The target is a HEPN domain-containing protein from Methanobacteriaceae. Its binding site is a mostly helical surface, bordered by loops, that mixes hydrophobic and charged side chains.

Target sequence: MSEIDEYMDKANDKLISAKALYDIGQFATSVSACYYCMFNTAKALLIIKGFKPKTHKGVISLFGQEYVLNDSFDRRISKYLSSTQSLRESADYEAVDNINENIAYDSIVNAELFMKEAKKFL

Starting design, a 75-residue minibinder: QKYTESSLTRELAYLAPYIKKGPSAAAKAVVALFRRFFLREDEDEDEDEDEEEEEELLKELAEAFQEVRAEAESQ

Predicted starting complex, target first:
């Protein structure tokens, strides 16, 4: 199994987890899983181009550089990665947890769209 | 018994309806352990040191799932 396949398998597991967490009312945790779904998908796409960034910033920056600035990957869908990370960072801070059912639901839809768009390059 | 990320992810999806009915201590443990194990990627740069800890987390998670399954079957 290739390293690309391994990251896509992880992404799919995170999506399954996000849906299960949503179903049991764990909305903030569901959004985190959605982020990691898209994060692992972006890592798989970057491996295709020979990149293996180690940080969240590195993944997001290189993904924008290699897939978005050249209009390969849909620009609206690409923004789901960074916007969901911002939500995840907010939820990780104890003082602010405004992740509700609607936000978690939208995050799952966004993660599905992100994976669908990414599959064009696999 | 071998537990993998994929098998435990599917177990969570299978038991979600039972967890939803009433959050027992075992169900809360599953959620907490799942968060610690499956959502900790931003700290992971050293695979060798984490393998033993990862196995212990997988065992704890599997045990919590067994408790939830037993509760579900008793209903």

The binder's first helix initially lies along target D13 to I24, its second meets target S17, Q26 and T29, and the following loop reaches target Y36, H56 and R88. All structures and changes in binding described here are computed, not measured. Each mutant is built on and compared with the reference, the best design so far.

The first mutant, E45Q, removes the charge from a binder loop residue that only grazes target K54. It ranks about the same, so the starting design stays the reference. Q45 has no steady contact, and the glutamate probably contributed little.

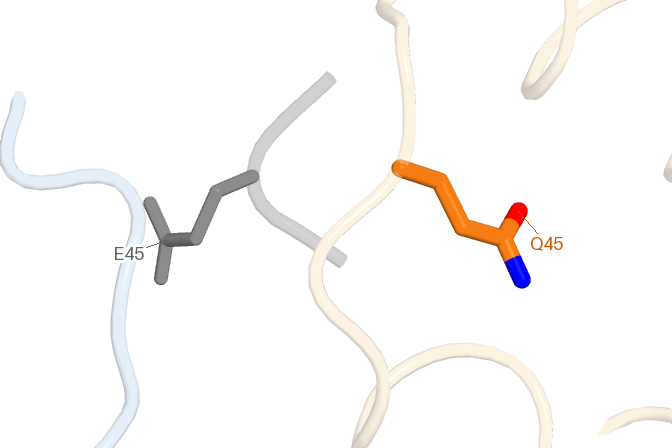
E45Q, with the old binder (side chain gray) laid onto the new pose (side chain orange) and no target residue near enough to appear in blue. Each close-up shows one of several predicted models, with close polar atoms joined by dashes; some don't hold up in repeat predictions, and the text doesn't count them.

K20P changes a lysine in the binder's first helix that brushes target D23 and I24. The mutant ranks worse and is dropped. It has no reliable pose, possibly because proline, lacking a backbone NH, disturbs the helix.

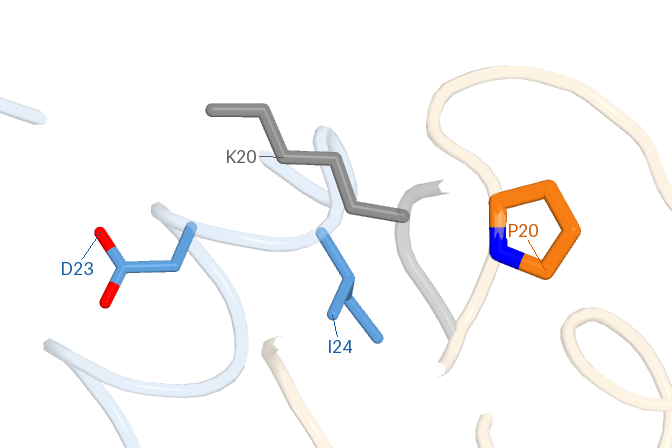
K20P beside target D23 and I24.

In the second helix, F34M replaces a ring that rests on target S17. Predicted affinity is higher, making this the reference. The pose shifts: M34 lies against target L21, while binder F38 takes over S17 and forms a backbone hydrogen bond to target S32. Binder E43 also reaches target H56. The flexible methionine may let the helix settle more snugly.

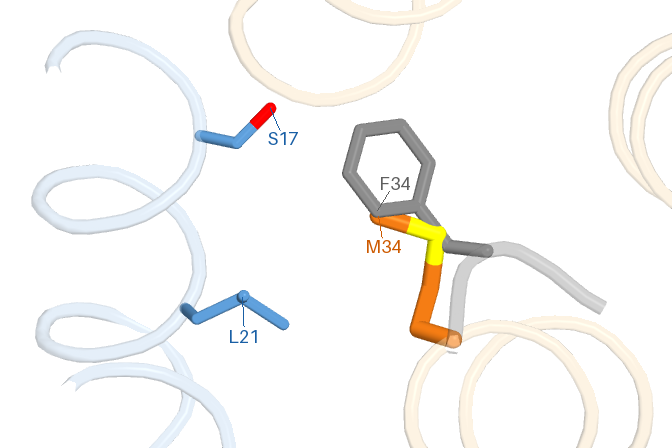
F34M with target S17 and L21.

Q1H alters the binder's N-terminal residue, which has no steady contact. The predicted effect is neutral, and the change is not kept. H1 makes none either, although the salt bridge to target R88 passes from binder E43 to D42.

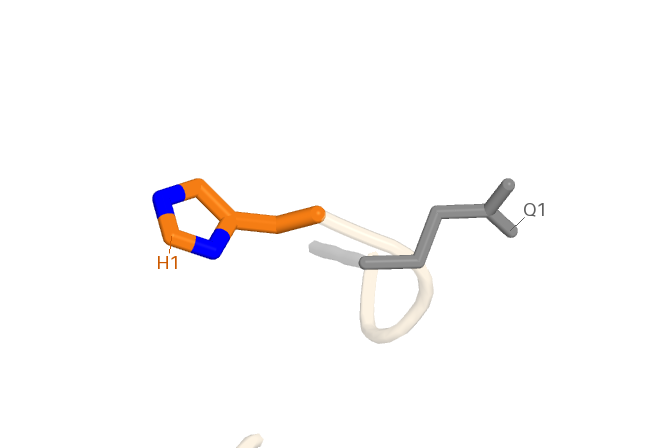
Q1H, with no target residue close enough to draw.

E43V removes the loop glutamate that lies against target H56 and pairs with R88. This mutant scores level with the reference, which stays. Valine loses both contacts, but binder D42 picks up R88 and binder D44 meets target K57. Neighboring acids seem able to cover for each other.

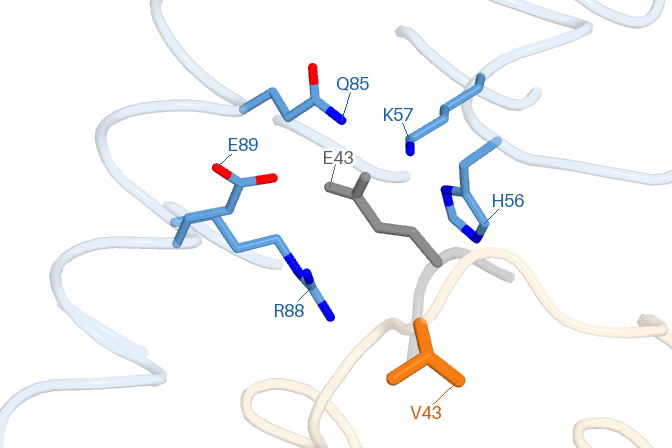
E43V near target H56, K57, R88 and E89.

V31I adds a methylene group to a second-helix residue sitting on target Q26. It ranks better and is carried forward. I31 keeps the same partner, perhaps covering it more fully, while binder D42 gains a salt bridge to target R88 and binder E43 leaves target H56.

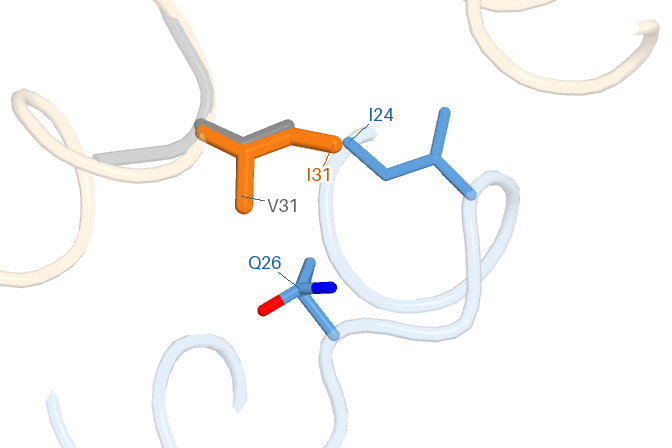
V31I beside target I24 and Q26.

A13V enlarges a first-helix residue that just reaches target A20. The predicted effect is positive, so valine joins the reference. V13 only skims target I16 and A20, but binder L12 now also presses on target S17, suggesting a closer fit of the helix.

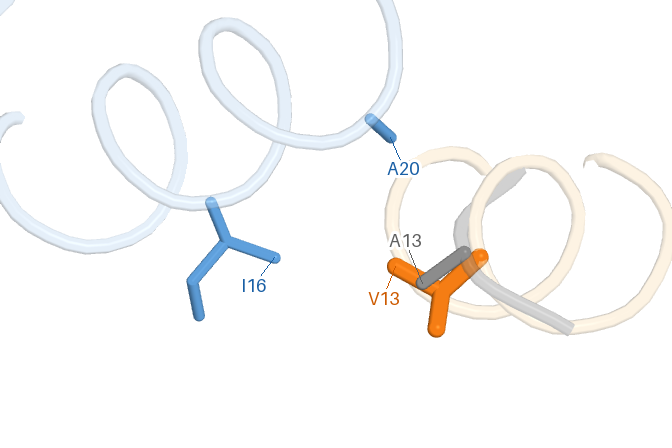
A13V facing target I16 and A20.

E41M replaces a loop acid in marginal contact with target R88 and D92. Predicted affinity is essentially unchanged, and the reference stands. M41 merely brushes R88, so neither side chain appears to do much.

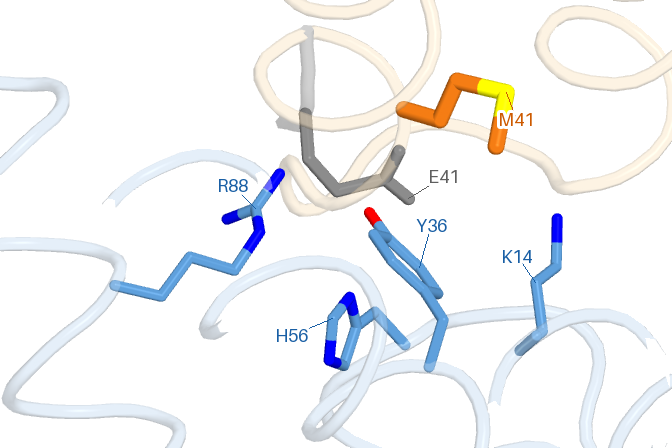
E41M with target K14, Y36, H56 and R88.

R35P changes a second-helix arginine that, in this reference, lightly touches target Q26, T29 and V96. The mutant scores far below the reference and is discarded. P35 grazes T29, binder F38 loses its backbone hydrogen bond to target S32, and binder E5 stops packing against target K14. Since the arginine's contacts were light, distortion of the helix is the likelier cause.

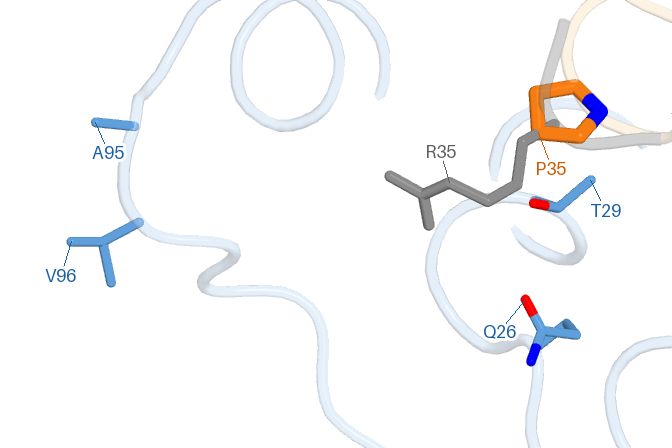
R35P near target Q26, T29 and V96.

Next come P23R, L39A, D50F and E67I together. Loop residue L39 rests on target S32, while the other three have no steady contact. The combination ranks better and becomes the reference.

F50, in the third helix, now lies against target Y36, A39 only skims target R88, and R23 and I67 stay unengaged. Binder E47 gains target K54 and T55, binder K20 replaces I19 on target I24, and binder F38 loses its backbone hydrogen bond. Aromatic packing on Y36 is a plausible contributor, but no change is isolated.

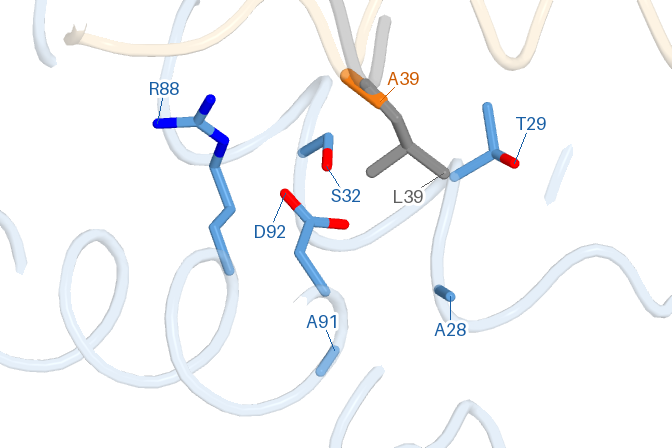
L39A with target T29, S32, R88 and D92.

D48E and E53R both sit in the third helix, where D48 grazes target K54 and E53 has no steady partner. Predicted affinity rises, and both are kept. Neither new residue holds a target contact, though binder E43 regains its salt bridge to target R88. The direct contacts don't explain this result.

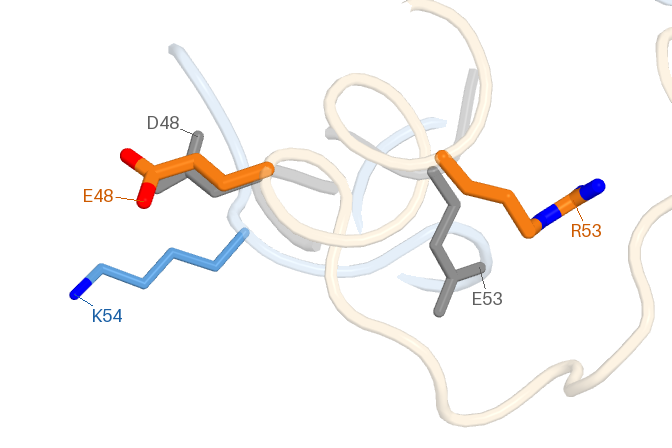
D48E and E53R, with target K54.

D44E lengthens a loop acid that has no stable contact. The ranking hardly moves, so D44 stays. E44 reaches target K57, apparently too loosely to matter.

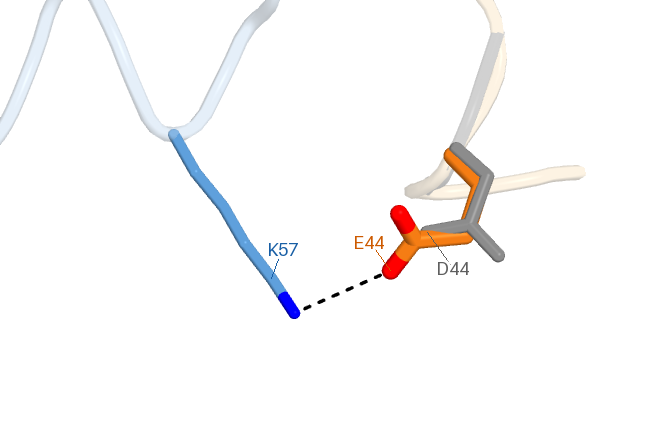
D44E beside target K57.

E55Q neutralizes a third-helix residue with no lasting target contact. It scores on a par with the reference and is set aside. Q55 is equally uninvolved.

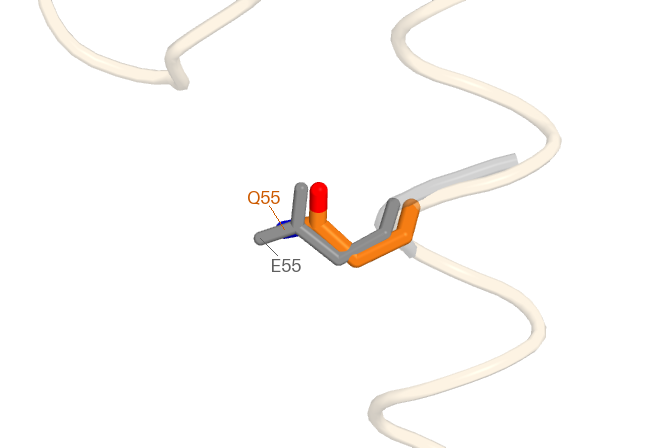
E55Q, with no target residue within drawing range.

The next mutant pairs E5H with R40E. Binder E5 lies against target D13 and forms a salt bridge with K14. Binder R40, in the loop, hydrogen-bonds to target Y36 and H56 and, through its backbone, to Y93. The predicted effect is negative, and the reference is retained.

H5 touches target K10 and D13 without the salt bridge. E40 gives up the hydrogen bonds and rests on target R88, close to the like charges of E89 and D92, while binder E43 loses its R88 pairing. Lost bonds and repulsion could both contribute, and the two changes cannot be separated.

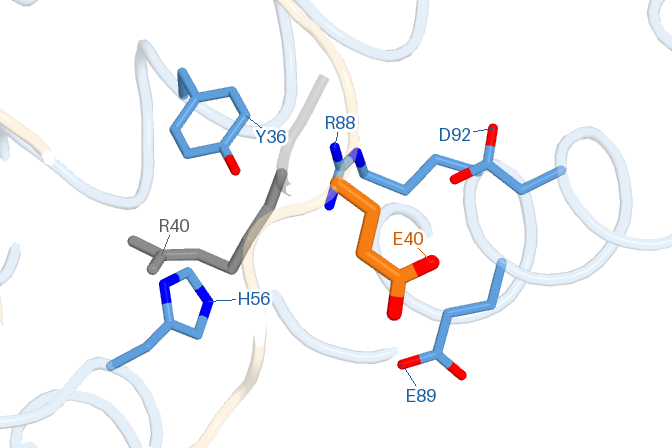
R40E among target Y36, H56, R88, E89 and D92.

I31S, R35H, F50L and E51F arrive together. Binder I31 sits on target Q26, R35 now hydrogen-bonds to that same residue, F50 lies against target Y36, and E51 bonds to target Y7 and K43. The mutant ranks far worse and is dropped.

S31 scarcely reaches Q26, H35 bonds to target T29 instead, and L50 and F51 hold no steady contact. Binder R40 also lets go of target Y36 and H56. Weakening the grip of two helices at once probably explains the drop.

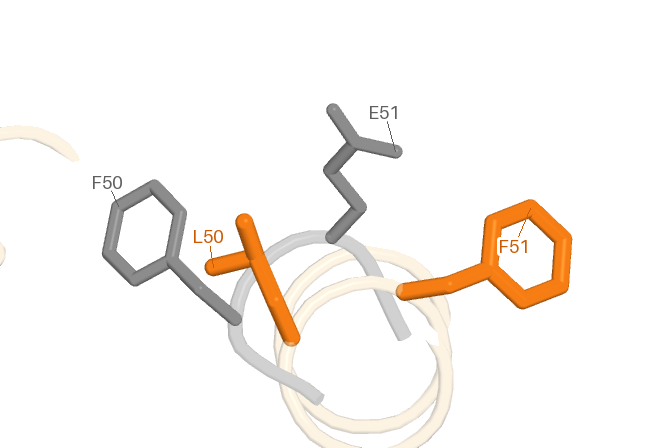
E51F and F50L, with the old binder laid onto the new pose and no target residue near enough to draw.

R35K keeps the positive charge on the binder residue that hydrogen-bonds to target Q26. Predicted affinity is about equal, and arginine stays. K35 rests on target T29, while binder T9 moves from target I16 and S17 to D13. The Q26 bond looks dispensable, which fits the idea that proline's problem here was the backbone.

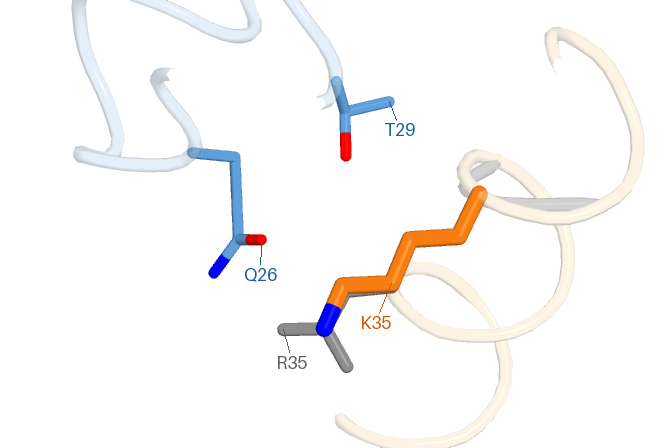
R35K with target Q26 and T29.

Another mutant combines L12H, F37Y, F38Y and E51R. Binder L12 covers target S17, A20 and L21, and F37 brushes target K14. Binder F38 nestles among target K14, S17, L21, T29, S32 and A33, and E51 bonds to target Y7 and K43. It scores far below the reference and is not kept.

H12 retains only L21, and R51 loses the glutamate's bonds and sits near the like charge of target K10. Y37 and Y38 gain hydrogen bonds to target K14 and S17 respectively, while binder R40 loses its bond to target Y36. The new bonds may not repay the lost packing and charge pairing, though no single change can be blamed.

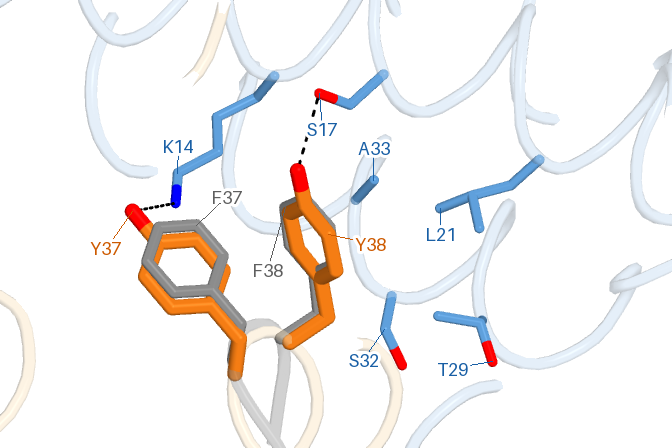
F38Y and F37Y with target K14, S17, L21, T29, S32 and A33.

The best design overall carries A13V, P23R, V31I, F34M, L39A, D48E, D50F, E53R and E67I. It ranks far better than the start, with a confidently predicted interface.

Final sequence: QKYTESSLTRELVYLAPYIKKGRSAAAKAVIALMRRFFAREDEDEDEEEFEEREEELLKELAEAFQIVRAEAESQ

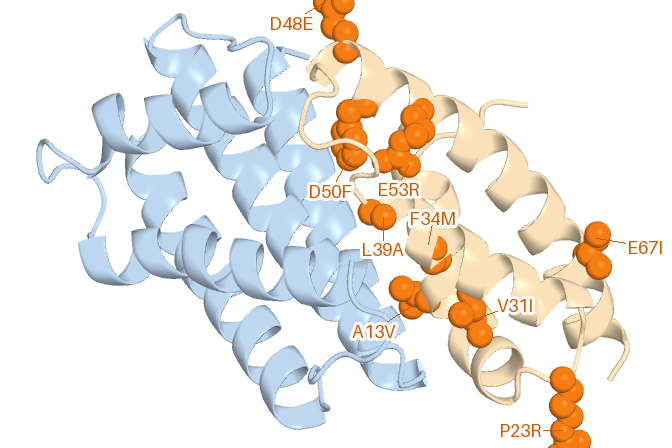
The final complex, with the target pale blue, the binder pale orange and side chains that differ from the start as orange spheres.

The predictions favor hydrophobic binder side chains over the target surface around S17, A20, L21 and Q26. M34, I31 and V13 each help as single changes, alongside L12 and the broadly packed F38. Binder F50 adds an aromatic partner for target Y36, though it is only tested in combinations.

Around that core, the favored design matches the target's charges: binder E5 and E54 face target K14, E54 also meets K10, E47 and E51 pair with target K43, and a loop acid serves target R88. Binder R40 supplies hydrogen bonds to target Y36 and H56. Binder positions 1, 41, 44, 45 and 55 tolerate the changes tried, as do 43 with valine and 35 with lysine.

The predictions argue against proline at binder positions 20 and 35. More tentatively, since the evidence comes from combined changes, they disfavor polar replacements for binder L12, I31 and F38, an acid at 40 near target E89 and D92, and giving up the acids at 5 and 51.